Minibinder variants against Cytophagales 4-amino-4-deoxychorismate lyase

Target, 4-amino-4-deoxychorismate lyase: MYPLLETIRCEGGKFYNLEAHQQRVNRAFQELWPQETPIQLQEYLQISTKLNIKQSYKYRIVYGLQVKEITITPYRIRPIQSLRLIEAPELQYHHKKEDRNALKVLFDQRGDCDDILITQNGYLTDTYYCNLACWNGKQWLTPENPLLRGTQRAKLIQEKVIIPASIHQNDLKNFEKVMLFNAMIDPEVLVVDVDNISFNR

Starting minibinder, 86 residues: MIEFDFEFELNGKVYRVDSFEIYYSPNGNSVIFEVIVVNDDDDDDIIVSVVMPNREYERMGGNISALIFRLQLKVIEILSDLVREE

Predicted complex (target, then binder):
Amino acid sequence: MYPLLETIRCEGGKFYNLEAHQQRVNRAFQELWPQETPIQLQEYLQISTKLNIKQSYKYRIVYGLQVKEITITPYRIRPIQSLRLIEAPELQYHHKKEDRNALKVLFDQRGDCDDILITQNGYLTDTYYCNLACWNGKQWLTPENPLLRGTQRAKLIQEKVIIPASIHQNDLKNFEKVMLFNAMIDPEVLVVDVDNISFNR
Amino acid sequence: MIEFDFEFELNGKVYRVDSFEIYYSPNGNSVIFEVIVVNDDDDDDIIVSVVMPNREYERMGGNISALIFRLQLKVIEILSDLVREE
């Protein structure tokens, strides 16, 4: 079985949303390895003296029954100003490792856009890197059936910053902009104008 | 004494090992192989750690060359993925 992945933000010596990351690990163990004790992420989250306290870092933890790999890299947000709609009705990604190649094949179809916006049966889901929400002038609406239920998405729903809804690609003209977010990217930091979303030909 | 020292070029940039450490995980059940990689153009280090259960490490005992080779391939793989994501 391919290992699972957690991506944890570290900035200013602080690990963000660690409790939610641990809960996702615990649920994975309950579903896949119910007789096994879940790994404890905190045991692997050491602040190296070589880290720059002013820098954002991505802690990438790959695990199965045990932790297998830890990667700590400086993180900077990629500029994304355009998205290409790509229809993928059969894509399943609730286990990251199994669908990685399929996601890369779709991403390579972005053409001159910076990222893709994946649709299933015409309904919005995720970009290659992020969950998303659309601004209608009053509320941020997030696709109710994303490919990946990210930890930041869960937090923003709980805080009522974003509201789940079915969003069809034909409804995009009713929105002004789309924000992209994930564990590393806060809401409203990465925003794409709806006019910069291109339909796949 | 295990030496882990290599350079490689990716997209016109040279990456090299700055340091290599081997230590036990805090719970003592695993060995952690930590590689710090630097690049000529960037100020920030990249830290790559591979975690191995003690039993597996003990079984590999005298086969240090195979361990080093596996670590080199893994570091290159991770850095190649990071460059593609940028």

The site centres on a target strand that pairs with binder strand 4: binder Ile47, Ser49 and Val51 form backbone hydrogen bonds with target Ile72, Ile70 and Lys68, respectively. Binder helix 2 lies alongside, with its Lys74 and Ile78 at target Glu69, and the binder's C-terminal end reaches target Tyr129 and Arg78. All structures and binding effects here are computed, and none has been measured. Each variant is made from, and compared with, the current lead, initially the starting design.

1. p.Pro26Asp, in a binder loop, is predicted to be neutral. Proline rests against target Glu43. Aspartate keeps that contact and adds hydrogen bonds to the Glu43 backbone and to target Gln46, while elsewhere binder Asp81 comes near the like-charged target Glu98. The added bonds bring no net gain, and proline stays.

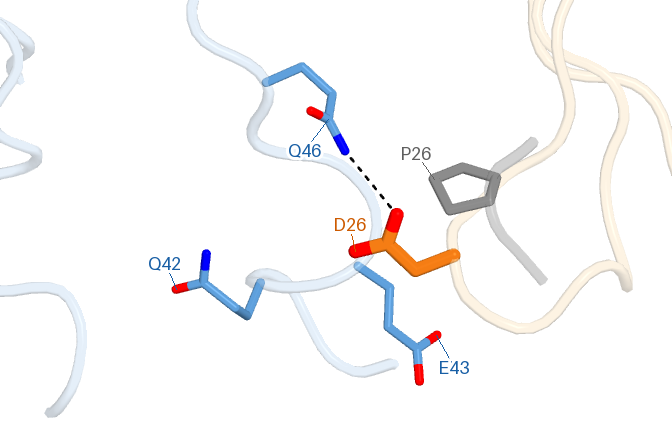
p.Pro26Asp, with the old side chain in gray, the new one in orange, and target Gln42, Glu43 and Gln46 in blue. Here and below, any dashes link polar atoms that lie close in one sampled model; the text follows the consensus of the predictions, so the two can differ.

2. With p.Ile46Thr + p.Glu86Gln, predicted binding is essentially unchanged, and neither change is kept. In strand 4, threonine lies against target Thr73 as isoleucine does. At the binder's C-terminus, glutamine preserves the backbone hydrogen bond to target Arg78, which needs no particular side chain.

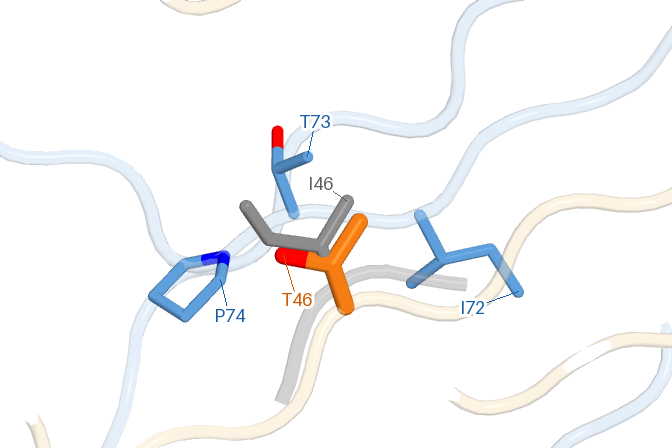
p.Ile46Thr beside target Ile72, Thr73 and Pro74.

3. p.Ile36Val, in strand 3, is also predicted to be neutral and is not adopted. The shorter valine nearly loses isoleucine's contact with target Lys50, while binder Ile47 gains one with target Leu51. Close packing at Lys50 therefore seems dispensable.

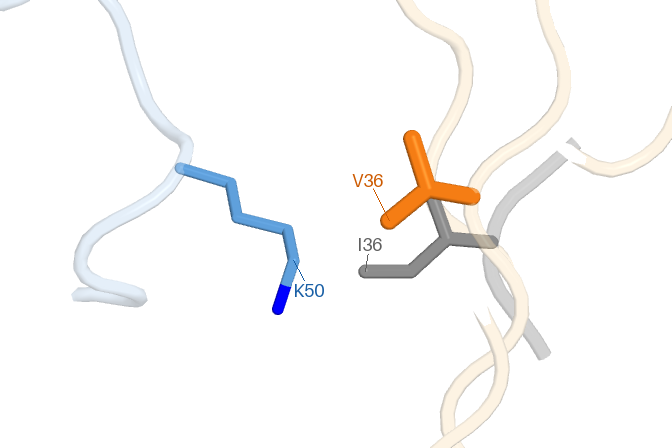
p.Ile36Val and target Lys50.

4. The modelled interface holds steady with p.Glu85Asp, at the end of helix 2. Glutamate makes a backbone hydrogen bond to target Tyr129, whereas the shorter aspartate only grazes that residue, suggesting that the bond contributes little. The starting design remains the current lead.

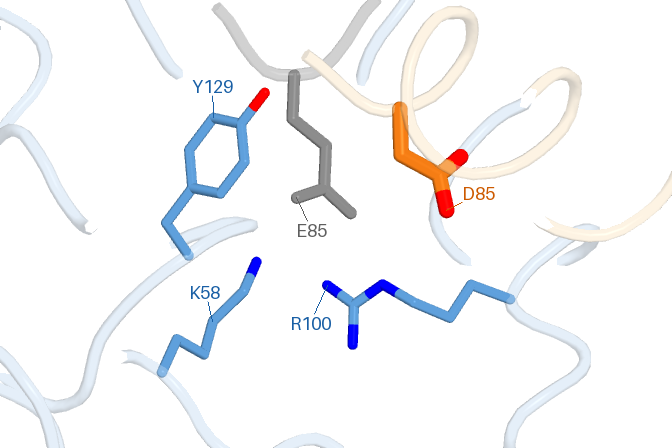
p.Glu85Asp with target Lys58, Arg100 and Tyr129.

5. p.Ser49Ala, in strand 4, is predicted to be beneficial and gives a new lead. Both residues pair through the backbone with target Ile70, and the only added contact is elsewhere, between binder Asn27 and target Glu43. The contacts do not clearly explain the gain, though a short hydroxyl side chain may be poorly accommodated beside the nonpolar Ile70.

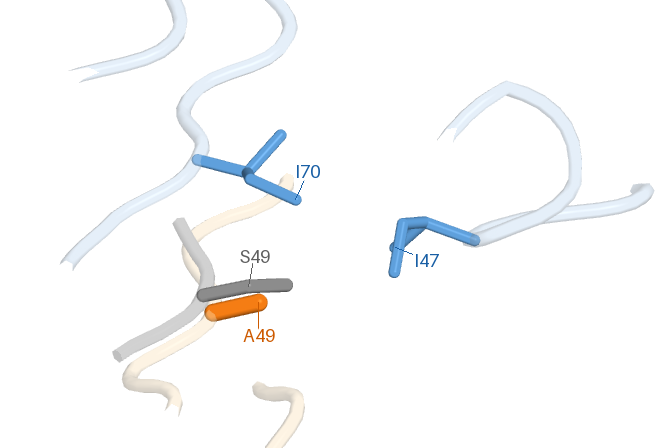
p.Ser49Ala near target Ile47 and Ile70.

6. The modelled interface improves with p.Asp81Asn + p.Glu85Tyr, and both helix 2 changes are carried forward. Binder Asp81 has no stable partner, but asparagine hydrogen-bonds to target Glu98. Binder Glu85, salt-bridged to target Lys58 in the preceding lead, gives way to a ring that lies against target Asp99, Arg100, Asn101 and Lys104, with a hydrogen bond to Asp99 and a backbone one to target Tyr128. Binder Leu82 meets target Arg60, while binder Pro53, Lys74 and Ile78 lose some packing. Removing negative charge near an acidic loop and adding aromatic surface may both help, but this variant cannot separate them.

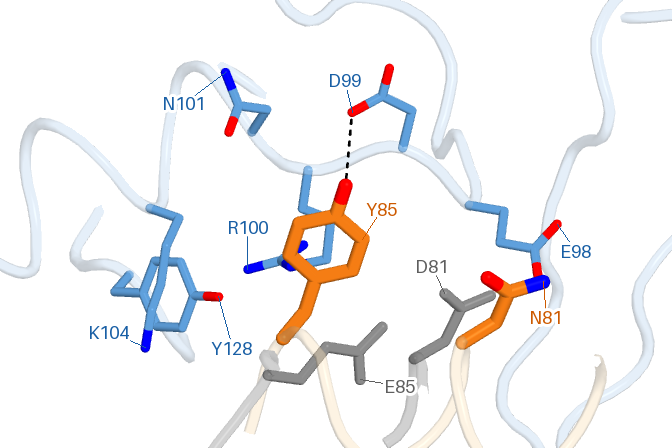
p.Asp81Asn + p.Glu85Tyr, with the old binder overlaid on the new pose, by target Glu98, Asp99, Arg100, Asn101, Lys104 and Tyr128.

7. Predicted binding is much weaker with p.Asn27Tyr + p.Leu82Arg, and the pair is dropped. In the binder loop, tyrosine still touches target Glu43 but lacks asparagine's hydrogen bond, and binder Pro26 loses its contact there. In helix 2, arginine lies on target Thr73 instead of Arg60, perhaps repelled by the like charge. Either change, or both, could be responsible.

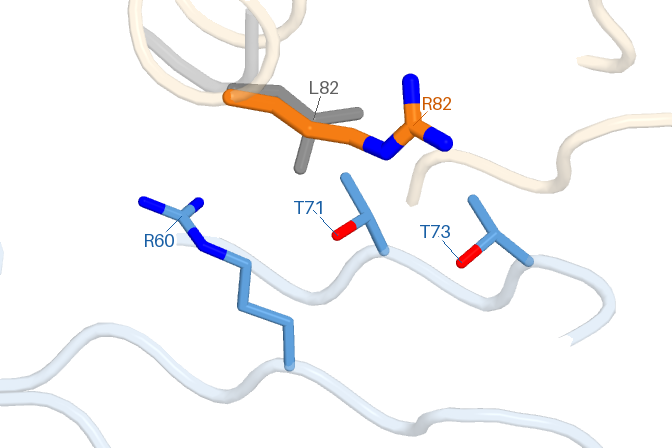
p.Leu82Arg with target Arg60, Thr71 and Thr73.

8. p.Ile78Lys, in helix 2, is predicted to be strongly deleterious, so isoleucine stays. Its packing against target Glu69 becomes a salt bridge, but the lysine charge also sits near target Arg60. Despite some new packing along strand 4, binder Val48 and Leu82 lose contacts, binder Tyr85 loses its hydrogen bond to target Asp99, and binder Arg84 approaches target Lys104. Repulsion and rearrangement probably outweigh the salt bridge.

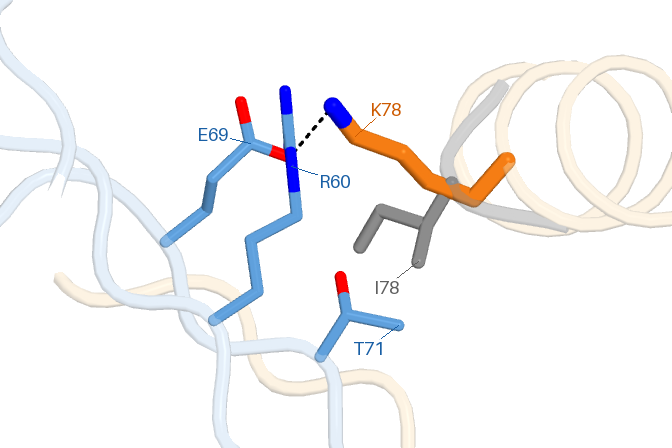
p.Ile78Lys, with the old binder overlaid on the new pose, by target Arg60, Glu69 and Thr71.

9. With p.Glu34Asp + p.Glu86Met, the modelled interface deteriorates and the current lead stands. Either acid at position 34, in strand 3, only brushes target Ile47. The terminal methionine turns a marginal contact with target Tyr129 into a backbone hydrogen bond. These contacts leave the decline unexplained.

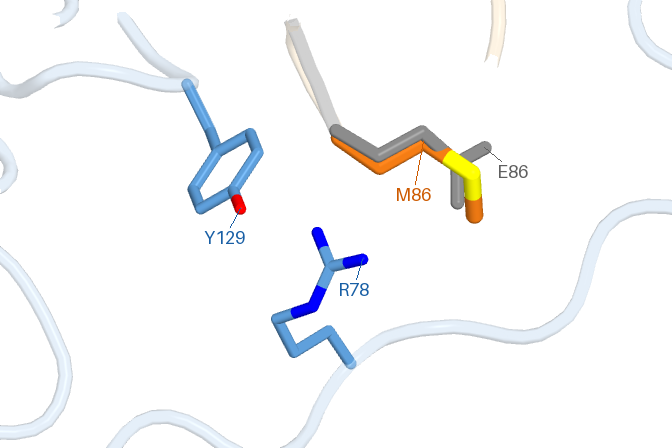
p.Glu86Met near target Arg78 and Tyr129.

10. p.Tyr85His weakens predicted binding, and tyrosine is retained. The smaller ring gives up the hydrogen bonds and the packing against target Asp99, Arg100, Asn101 and Lys104, merely skimming target Tyr128 and Tyr129. Gains elsewhere, including a salt bridge from binder Asp18 to target Lys50, do not compensate. Tyrosine's reach and hydroxyl appear to matter here.

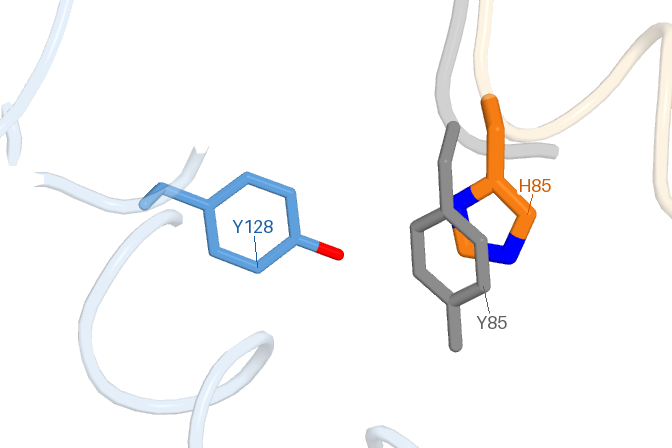
p.Tyr85His, with the old binder overlaid on the new pose, by target Tyr128.

11. p.Val48Leu, in strand 4, is predicted to be deleterious and is discarded. Both side chains rest on target Thr71, so the contacts offer no clear cause. Beta-branched valine generally suits strands better and may hold the paired backbone in shape.

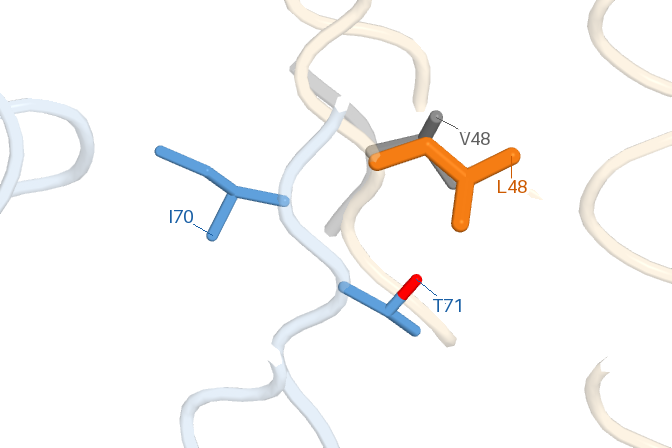
p.Val48Leu beside target Ile70 and Thr71.

12. The modelled interface deteriorates with p.Leu82Phe, so helix 2 keeps its leucine. Whereas leucine contacts target Arg60, the ring settles on target Thr71 and Thr73, and binder Val48 loses its hold on Thr71. The extra bulk may crowd the neighbouring strand.

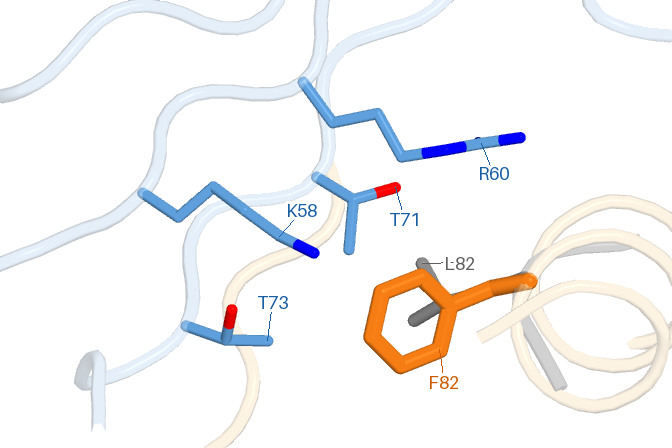
p.Leu82Phe with target Lys58, Arg60, Thr71 and Thr73.

13. Predicted binding is stronger with p.Ala49Arg, and this variant becomes the current lead. Arginine keeps the strand 4 backbone pairing with target Ile70, lies against target Ile70 and Gln46, and hydrogen-bonds to the Gln46 backbone. Unlike serine, it can offer a nonpolar stem while carrying its polar tip farther out, which may explain the gain. Binder Val51 also reaches target Tyr44, and target Arg60 exchanges its contact with binder Leu82 for a salt bridge with binder Glu86.

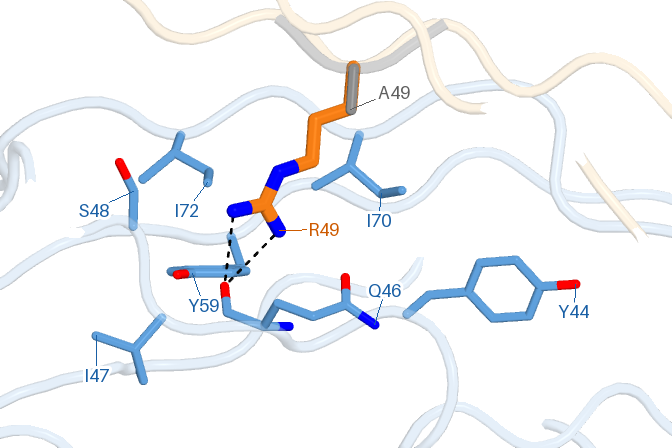
p.Ala49Arg among target residues including Tyr44, Gln46, Ile47 and Ile70.

14. p.Glu86Gln is predicted to be neutral, and glutamate stays. The binder's last residue loses salt bridges to target Lys58 and Arg60, and its backbone hydrogen bond moves from target Arg78 to Tyr129. In keeping with variant 2, this side-chain charge seems to add little, possibly because chain ends tend to be mobile and solvated.

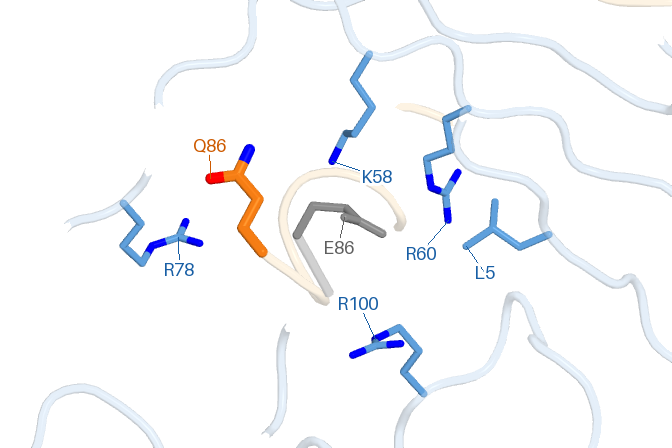
p.Glu86Gln with target Leu5, Lys58, Arg60, Arg78 and Arg100.

15. p.Tyr85Asp + p.Glu86Met gives weaker predicted binding and is not kept. Aspartate forms a salt bridge with target Arg60 but abandons tyrosine's contacts with target Asp99, Arg100, Asn101 and Tyr128. Methionine loses glutamate's salt bridges and scarcely reaches target Arg78 and Tyr129. Variant 10 points to the lost tyrosine as a likely cause, although methionine may contribute.

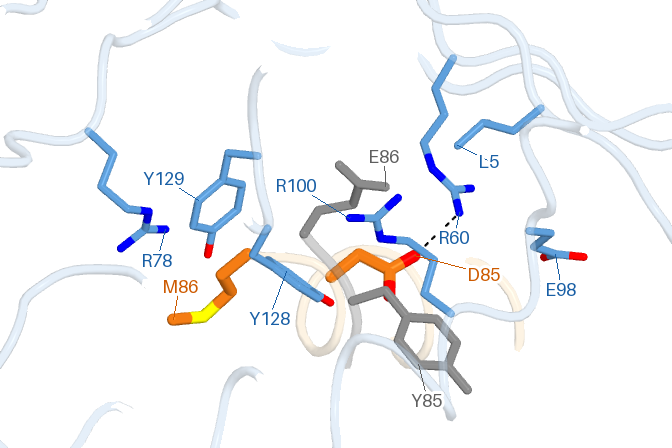
p.Tyr85Asp + p.Glu86Met among target residues including Arg60, Arg78, Arg100, Tyr128 and Tyr129.

16. p.Ile32Leu, in strand 3, leaves predicted binding about the same, and the current lead is unchanged. Isoleucine sits at the fringe of target Gln46, and leucine makes similarly faint contact with target Gln46 and Ile70. New hydrogen bonds from binder Asn27, Ser30 and Glu34 may be offset by the loss of binder Val48's packing and binder Lys74's salt bridge.

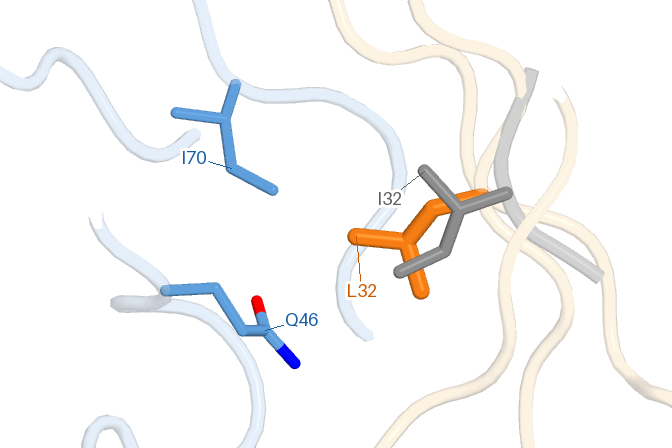
p.Ile32Leu near target Gln46 and Ile70.

The best design overall is variant 13, which differs from the start by p.Ser49Arg + p.Asp81Asn + p.Glu85Tyr. Its predicted binding is much stronger than that of the starting design, and its interface is modelled with confidence.

Final sequence: MIEFDFEFELNGKVYRVDSFEIYYSPNGNSVIFEVIVVNDDDDDDIIVRVVMPNREYERMGGNISALIFRLQLKVIEILSNLVRYE

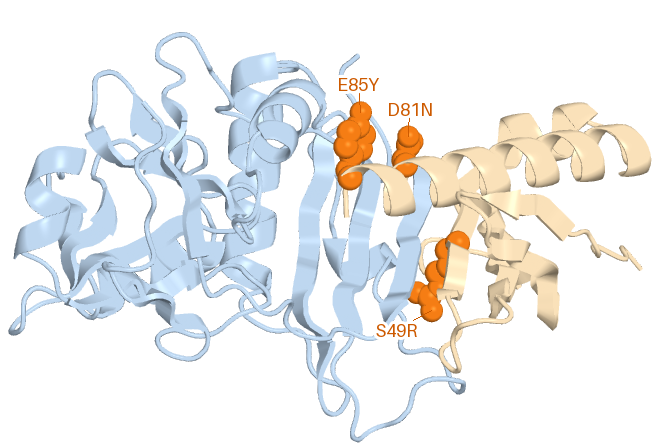
The final complex, with the target in pale blue, the binder in pale orange and the side chains that differ from the start as orange spheres.

Against this target, the predictions favor a binder strand that pairs with target Lys68, Ile70 and Ile72, supported by a helix that reaches the target loop around Asp99. On the strand, binder position 49 does best with arginine, whose long stem packs while its tip hydrogen-bonds, and position 48 prefers valine to leucine. On the helix, position 85 favors tyrosine, a large ring that can also hydrogen-bond, and positions 78 and 82 favor their aliphatic isoleucine and leucine. A neutral amide at binder position 81 fits beside target Glu98, though its own contribution is untested.

The predictions disfavor positive charge near target Arg60, most clearly at binder position 78, as well as an aromatic ring at 82 and a smaller side chain at 85. The changes tried at binder positions 26, 32, 36 and 46 make little difference, as does neutralizing the side chain at 86. An extra salt bridge or hydrogen bond alone is a poor guide to predicted binding here, and the favored residues at 49 and 85 both combine hydrogen bonding with packing.